# Fitting a helical minibinder to a fungal DUF292 protein

The starting design is a 68-residue minibinder whose three helices lie against a DUF292-domain-containing protein from Agaricomycotina. All structures and binding effects described here are predicted by computation, not measured in a laboratory.

Target sequence: MIPWNAAKAKYTDRLSVQRLKTLQQKKEAQAKAARREIATLLERGKEETSRIKVEALINEDIYTELLELLELYCELLLARFGLLDQNTREPDPGISESVYSIIHAAPRTEIKELHVLREILMHKYGRDFALAAIENRDNCVSERTVRKLVTHPPSSELVDAYLVEIAKGYGISWTLGKTSDGDSPVVNTPTEGLNDNVDTVQSTAEKEVQGNQDMPNPSASNSVGAGSPRTAKVDDLEALMKRFNALKQR

Starting binder sequence: SLEEELEEAIRIRAGAFALMSEFWYAVIDGELDAVGVTEEEKEEFGSDLSDFYDAAEERVEELSELLQ

Co-folded model of the target and the binder:
Amino acid sequence: MIPWNAAKAKYTDRLSVQRLKTLQQKKEAQAKAARREIATLLERGKEETSRIKVEALINEDIYTELLELLELYCELLLARFGLLDQNTREPDPGISESVYSIIHAAPRTEIKELHVLREILMHKYGRDFALAAIENRDNCVSERTVRKLVTHPPSSELVDAYLVEIAKGYGISWTLGKTSDGDSPVVNTPTEGLNDNVDTVQSTAEKEVQGNQDMPNPSASNSVGAGSPRTAKVDDLEALMKRFNALKQR
Amino acid sequence: SLEEELEEAIRIRAGAFALMSEFWYAVIDGELDAVGVTEEEKEEFGSDLSDFYDAAEERVEELSELLQ
């Protein structure tokens, strides 16, 4: 019953892209701080605590990868918005992976704009389509997306790999399979501050964002016959700002 | 100069985006409903803002191409 509002879809999608980027930056900074904290715990011989924190770190890294993938899908929708703006029962093949993945995975995020975008897409294509995407019927959701939604604990092998890479990156004398607090003489000279480049993450990401951009923008050019040109000018922005403020002050 | 025009276009696009974000939150948080703004008024403003943002982005792209 909600009519398709292309403008709302577009600006919600734009905001979603920015929120996804901002959240990724925050998560990456938190992951860097967490690696430093784990390194300190390993130096102190707190291996059990370190393992628990590495499990949390792995889960946050997987979540960050989901955010990266969802950002890619949102950007594809913007780049191919003309395909989304068609009056069709099903999304065009050029955007369908994006639509399915956003409907299916957006609820795992805390991004309000992405949840609203999900609702817009579900209303556009209807209940049966939305349920199929939610339920991943016939594997309609990309396997890349589904793999980022896995909810089981990381393997001990992956935890060990993270610990090894953290110890290596911070120059910590720690060996897999032994406690480091048993015979550890304290390191005489701190080596911190020289290791600013810890590059441990497996990233099989081939960022092949080679989309055809094909959003000619002809609609605005058929413009009003009576006024200033359609170029985006400061005065027009100021007029929009005044209209918004007037709406708010009713 | 073209460089000055590009800087201005970037500022205008940034301002339009900021307004878009403020408008979106006012819609979602119910602030506009609380003061009696109708759905038709929200759609009209949202459409005009989206059209303005599209024009602003197009202007930045045009000037960027001319400068490379």

The binder's first helix spans several parts of the target. Its Trp24 sits among target Tyr11, Thr12, Leu15, Lys112, Glu113 and Val116, while its Phe23 bridges target Tyr11 and Phe244. Binder Ile12, Leu19, Phe45 and Phe52 cover a stretch rich in hydrophobic residues near the target's C-terminus. Acidic binder side chains, including Asp29, Glu41, Asp48 and Asp54, pair with target lysines and arginines.

Each round alters the best design so far, called the incumbent, and is judged against it.

## Round 1: Leu19→Gln

The change Leu19→Gln is predicted to destabilize the complex. In the first helix, leucine rests against target Leu240, Met241 and Phe244; glutamine keeps the latter two but loses Leu240. A polar amide probably suits this oily surface poorly, and a new salt bridge from binder Glu31 to target Lys248 does not rescue the variant. The starting design remains the incumbent.

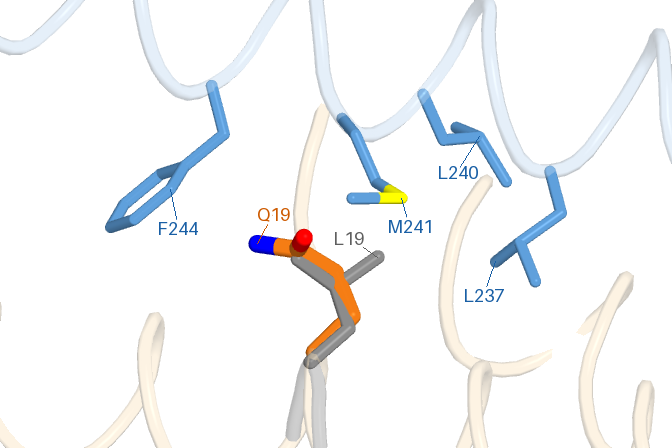
Leu19→Gln beside target Leu240, Met241 and Phe244, with the old side chain gray, the new one orange and target residues blue. Each close-up shows one of several predicted models, with close polar atoms joined by dashes; the text goes by what most predictions agree on, which may be fewer bonds.

## Round 2: Ile12→Pro and Asp54→Glu

With Ile12→Pro and Asp54→Glu, the design is predicted to bind more weakly. Binder Ile12 lies along target Ala232, Lys233 and Val234, whereas proline only grazes Leu237 and, lacking a backbone NH, may disturb the first helix. In the third helix, Glu54 retains aspartate's charge but loses its salt bridges to target Lys10 and Arg14. The binder shifts, and either change could be responsible. Neither is kept.

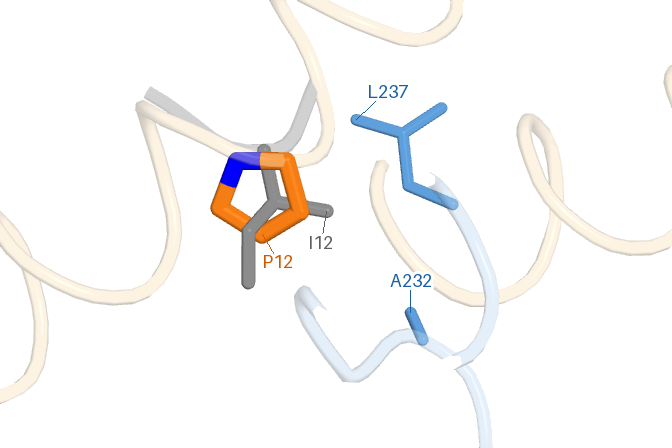
Ile12→Pro near target Ala232 and Leu237, with the old binder overlaid on the new pose.

## Round 3: Phe17→Tyr, Ser21→Leu, Glu43→Phe and Glu58→Ala

Together, Phe17→Tyr, Ser21→Leu, Glu43→Phe and Glu58→Ala are predicted to impair binding. As the binder moves, position 17 loses its packing against target Arg14, Leu15 and Gln18, and leucine cannot replace serine's hydrogen bond to target Arg19. Binder positions 43 and 58 have little contact to lose, so the first-helix changes are the likelier cause. The incumbent stands.

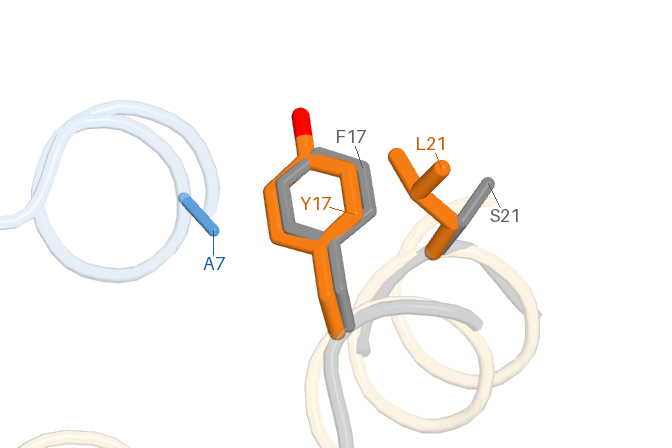
Phe17→Tyr and Ser21→Leu with target Ala7, the old binder superimposed on the new pose.

## Round 4: Leu49→Tyr

Leu49→Tyr is predicted to destabilize the complex severely. This third-helix leucine only brushes target Leu240, while tyrosine presses against Leu240 and Phe244 and hydrogen-bonds to their backbone. However, the binder shifts, parting its Trp24 from target Lys112 and its Leu32 from target Leu247 and Lys248. The larger ring seems to act as a wedge, making local contacts at the expense of others. The change is dropped.

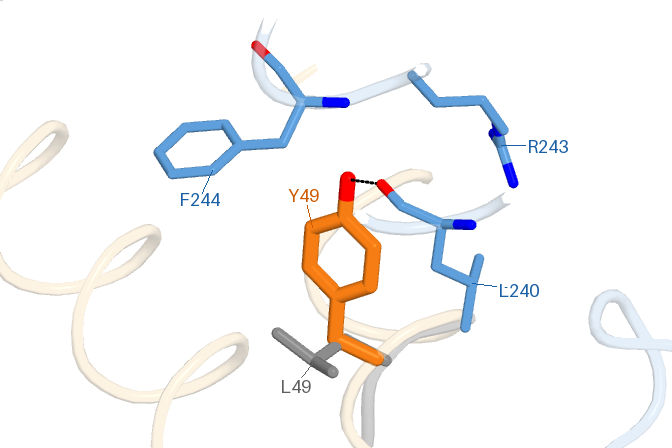
Leu49→Tyr beside target Leu240, Arg243 and Phe244.

## Round 5: Ile28→Val and Glu61→Gln

The variant carrying Ile28→Val and Glu61→Gln is superior by the score and becomes the incumbent. The shorter valine retains only a light touch on target Lys112, and Gln61, in the third helix, grazes target Pro216 where glutamate has no lasting contact. These small differences do not explain the gain or show which change supplies it.

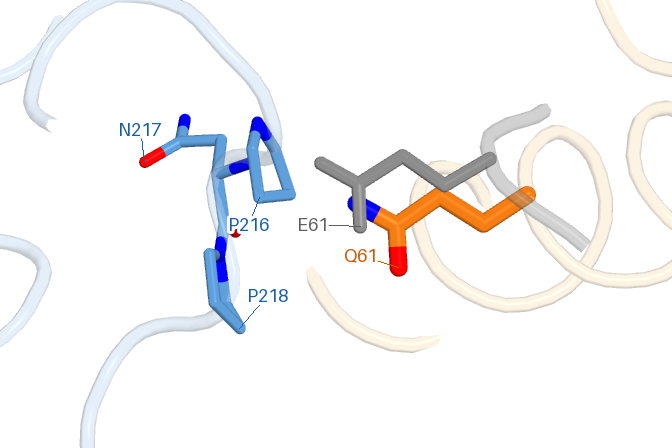
Glu61→Gln near target Pro216, Asn217 and Pro218.

## Round 6: Phe17→Glu, Phe45→Ile, Ala55→Tyr and Ala56→Leu

Combining Phe17→Glu, Phe45→Ile, Ala55→Tyr and Ala56→Leu gives a design predicted to bind far more weakly. Binder Glu17 trades aromatic packing against target Arg14, Leu15 and Gln18 for a salt bridge to Arg19. Binder Ile45 no longer reaches target Leu240, while the enlarged residues 55 and 56 meet target Lys233 in a shifted pose. Removing two interface rings plausibly costs more than the new contacts return, although no change is isolated. All four are discarded.

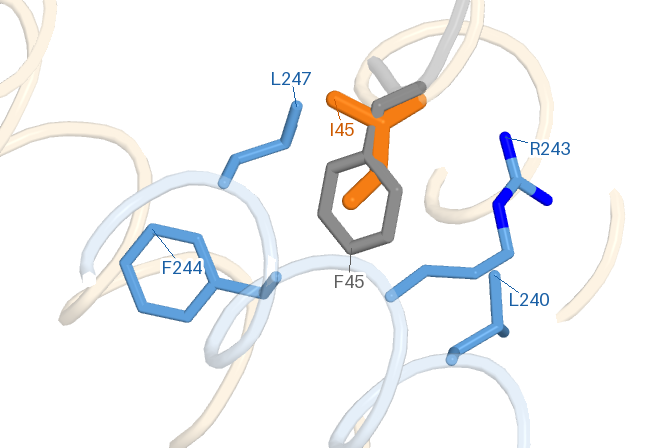
Phe45→Ile among target Leu240, Arg243, Phe244 and Leu247, with the old binder overlaid on the new pose.

## Round 7: Glu58→Ala

On its own, Glu58→Ala leaves predicted binding essentially unchanged. Neither side chain holds a steady contact with the target, which probably explains why this third-helix charge is dispensable. The incumbent keeps its glutamate.

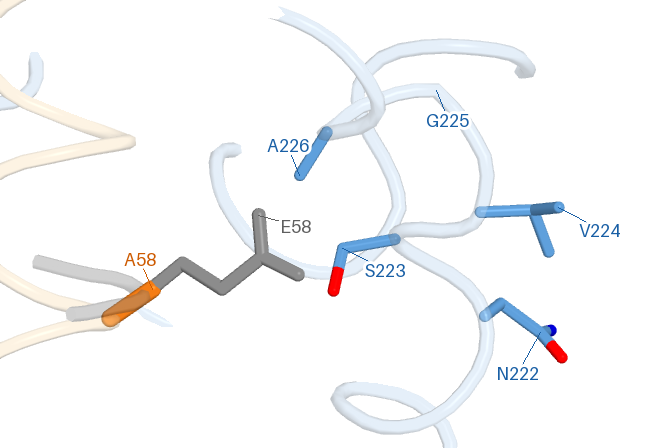
Glu58→Ala with the target stretch from Asn222 to Ala226.

## Round 8: Phe23→Leu

Phe23→Leu is predicted to stabilize the complex and is carried forward. Leucine still bridges target Tyr11 and Phe244, but the binder resettles, bringing its Val27 against target Lys8. Binder Tyr25, Asp29 and Leu32 lose their links to target Glu113, Lys112 and Leu247, respectively. A smaller aliphatic group may fit between the two target rings well enough to outweigh those losses, though the contacts alone do not establish this.

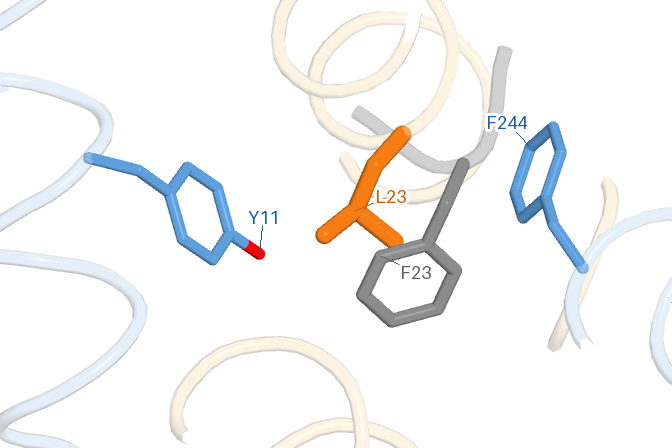
Phe23→Leu with target Tyr11 and Phe244.

## Round 9: Ala55→Arg and Glu58→Ala

The pair Ala55→Arg and Glu58→Ala is about level with the incumbent by the score. Binder Ala55 just touches target Ala232, whereas the long arginine lies against Arg230 in the same loop; binder position 58 stays free. Added packing between like-charged residues may bring little net benefit. The pair is not adopted in this round.

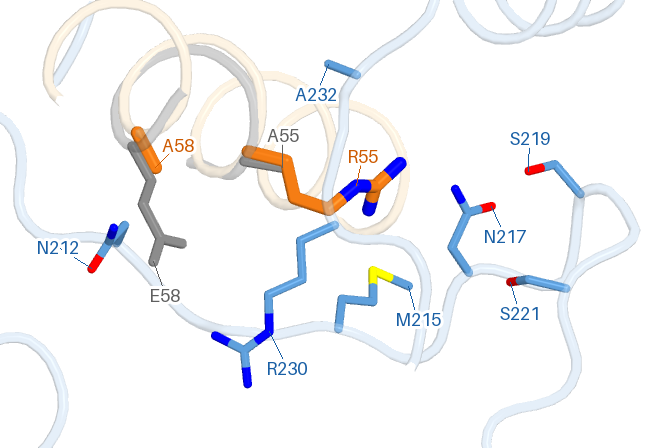
Ala55→Arg and Glu58→Ala with target residues including Ser221, Arg230 and Ala232.

## Round 10: Glu3→Asp, Glu5→Gln, Leu67→Phe and Gln68→Asn

The changes Glu3→Asp, Glu5→Gln, Leu67→Phe and Gln68→Asn make no appreciable difference to predicted binding. All lie near the binder's ends, without lasting target contact before or after. The pose does move, bringing binder Val37 against target Arg250 and removing the packing of binder Asp48 on target Arg243, effects that may cancel. The incumbent is retained.

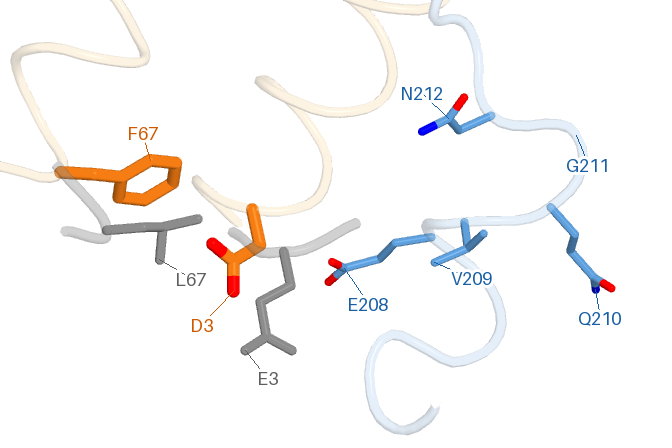
Leu67→Phe and Glu3→Asp with the target stretch from Glu208 to Asn212.

## Round 11: Glu3→Lys, Glu41→Leu, Tyr53→Phe and Arg59→Lys

A design with Glu3→Lys, Glu41→Leu, Tyr53→Phe and Arg59→Lys is far inferior by the score. It cannot be placed reliably on the target, so its contacts are unknown. In the incumbent, Glu41 pairs with target Arg250 and Tyr53 leans on target Arg14. Leucine cannot form that salt bridge, and a less negative binder may suit this basic site poorly, but the cause remains uncertain. None of the changes is kept.

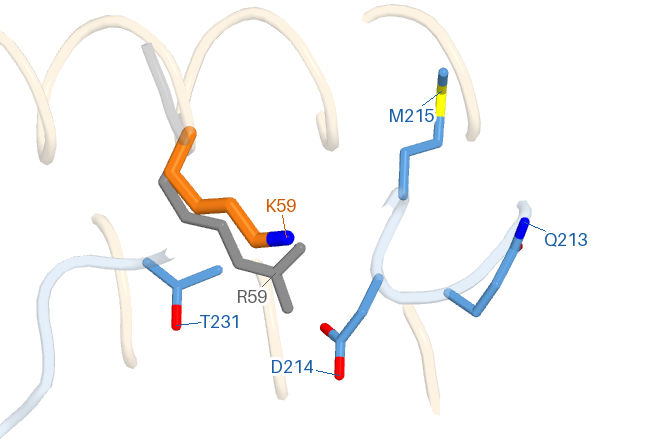
Arg59→Lys with target Gln213, Asp214, Met215 and Thr231, the variant overlaid on the earlier design's pose.

## Round 12: Ile12→Val and Phe45→Val

Ile12→Val with Phe45→Val is predicted to impair binding. Binder Val12 keeps target Val234 but loses Ala232 and Lys233. Binder Val45 reaches only target Leu247, giving up Leu240, Arg243 and Phe244, and the pose shifts. Both replacements are still hydrophobic, which suggests that reach matters at one or both sites. The larger residues stay.

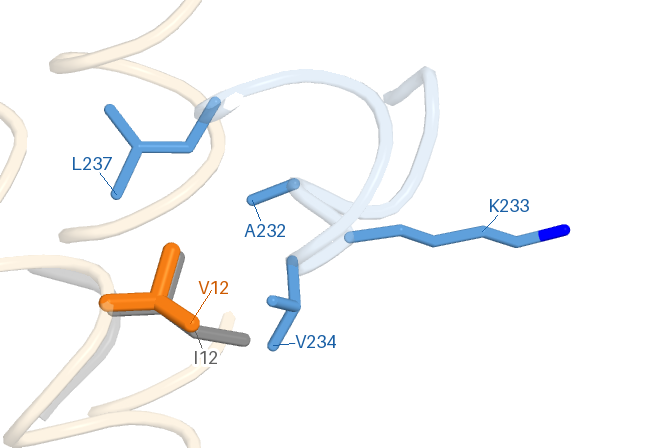
Ile12→Val beside target Ala232, Lys233, Val234 and Leu237.

## Round 13: Glu22→Lys and Asp54→Asn

Introducing Glu22→Lys and Asp54→Asn is predicted to destabilize the complex greatly. Binder Lys22 still rests on target Phe244, but neutral Asn54 forfeits the salt bridges to target Lys10 and Arg14 and merely skims Gln18. Binder Phe17 and Met20 also lose packing as the pose moves. The lost bridges echo round 2 and are a likely cause, although charge reversal at position 22 may contribute. The incumbent is unchanged.

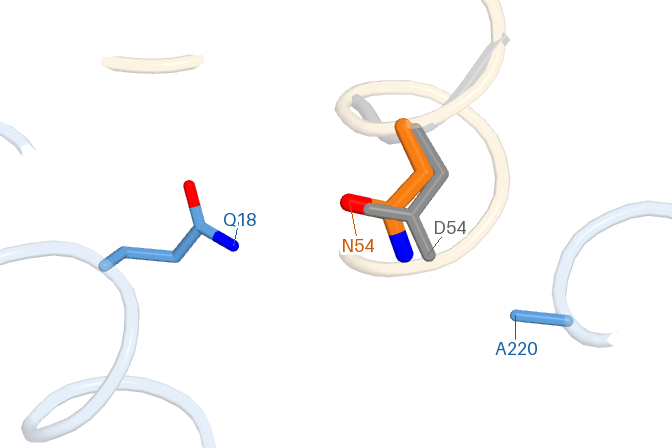
Asp54→Asn near target Gln18 and Ala220, with the old binder superimposed on the new pose.

## Round 14: Trp24→Phe, Ser50→Val, Ala55→Arg and Glu58→Ala

With Trp24→Phe, Ser50→Val, Ala55→Arg and Glu58→Ala, the design is predicted to bind more tightly, and all four changes enter the incumbent. Binder Phe24 keeps tryptophan's packing partners while giving up the hydrogen bond to target Thr12. Binder Val50 turns serine's glancing contacts with target Ala7, Lys10 and Tyr11 into firm packing. In the adjusted pose, binder Arg55 hydrogen-bonds to the backbone of target Arg230, and binder Tyr25 regains target Glu113.

Because the changes at 55 and 58 are neutral in round 9, the gain probably involves Phe24, Val50 or both.

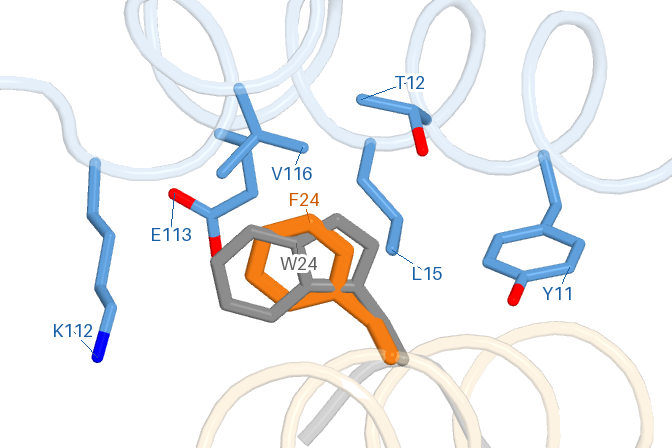
Trp24→Phe among target Tyr11, Thr12, Leu15, Lys112, Glu113 and Val116.

## Round 15: Val35→Tyr and Arg55→Gln

Predicted binding is about the same after Val35→Tyr and Arg55→Gln. In the second helix, position 35 swaps target Arg250 for Lys248, one long basic side chain for another. Binder Gln55 still lies against target Arg230 without the backbone hydrogen bond, suggesting that this bond is not essential. Neither change is adopted.

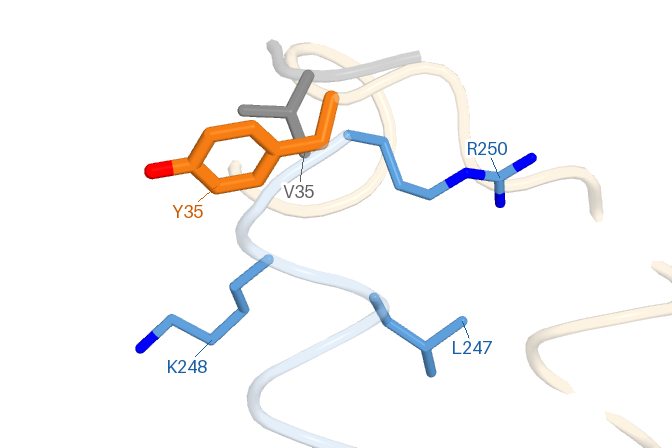
Val35→Tyr beside target Leu247, Lys248 and Arg250.

## The resulting design

The best design is the incumbent from round 14, carrying Phe23→Leu, Trp24→Phe, Ile28→Val, Ser50→Val, Ala55→Arg, Glu58→Ala and Glu61→Gln. It is far superior to the start by the score, and its interface is modelled with confidence.

Final binder sequence: SLEEELEEAIRIRAGAFALMSELFYAVVDGELDAVGVTEEEKEEFGSDLVDFYDRAEARVQELSELLQ

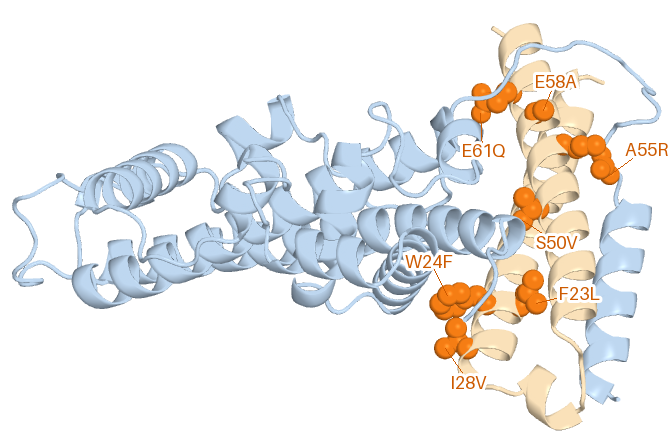
The whole final complex, with the target pale blue, the binder pale orange and side chains that differ from the start as orange spheres.

## What this target wants from a binder

The predictions favor hydrophobic side chains of well-matched size. Binder Ile12, Leu19 and Phe45, alongside the untested Phe52, cover the target from Ala232 to Leu247. Around target Tyr11 and Leu15, the favored binder has leucine at 23, phenylalanine at 17 and 24, and valine at 50. Of these preferences, only those at 19 and 23 rest on single changes.

The predictions also favor keeping acidic partners for the target's basic residues, especially binder Asp54 opposite target Lys10 and Arg14, and less certainly binder Glu41 opposite target Arg250. The binder's ends and positions 35, 55 and 58 appear more tolerant.

The modelled results argue against a polar amide at binder position 19 and a bulky ring at 49. From combined changes, they also caution against proline at 12, smaller side chains at 12 and 45, replacing Phe17 and stripping acidic residues from the interface. A new hydrogen bond or salt bridge seems a poor trade when it displaces established packing.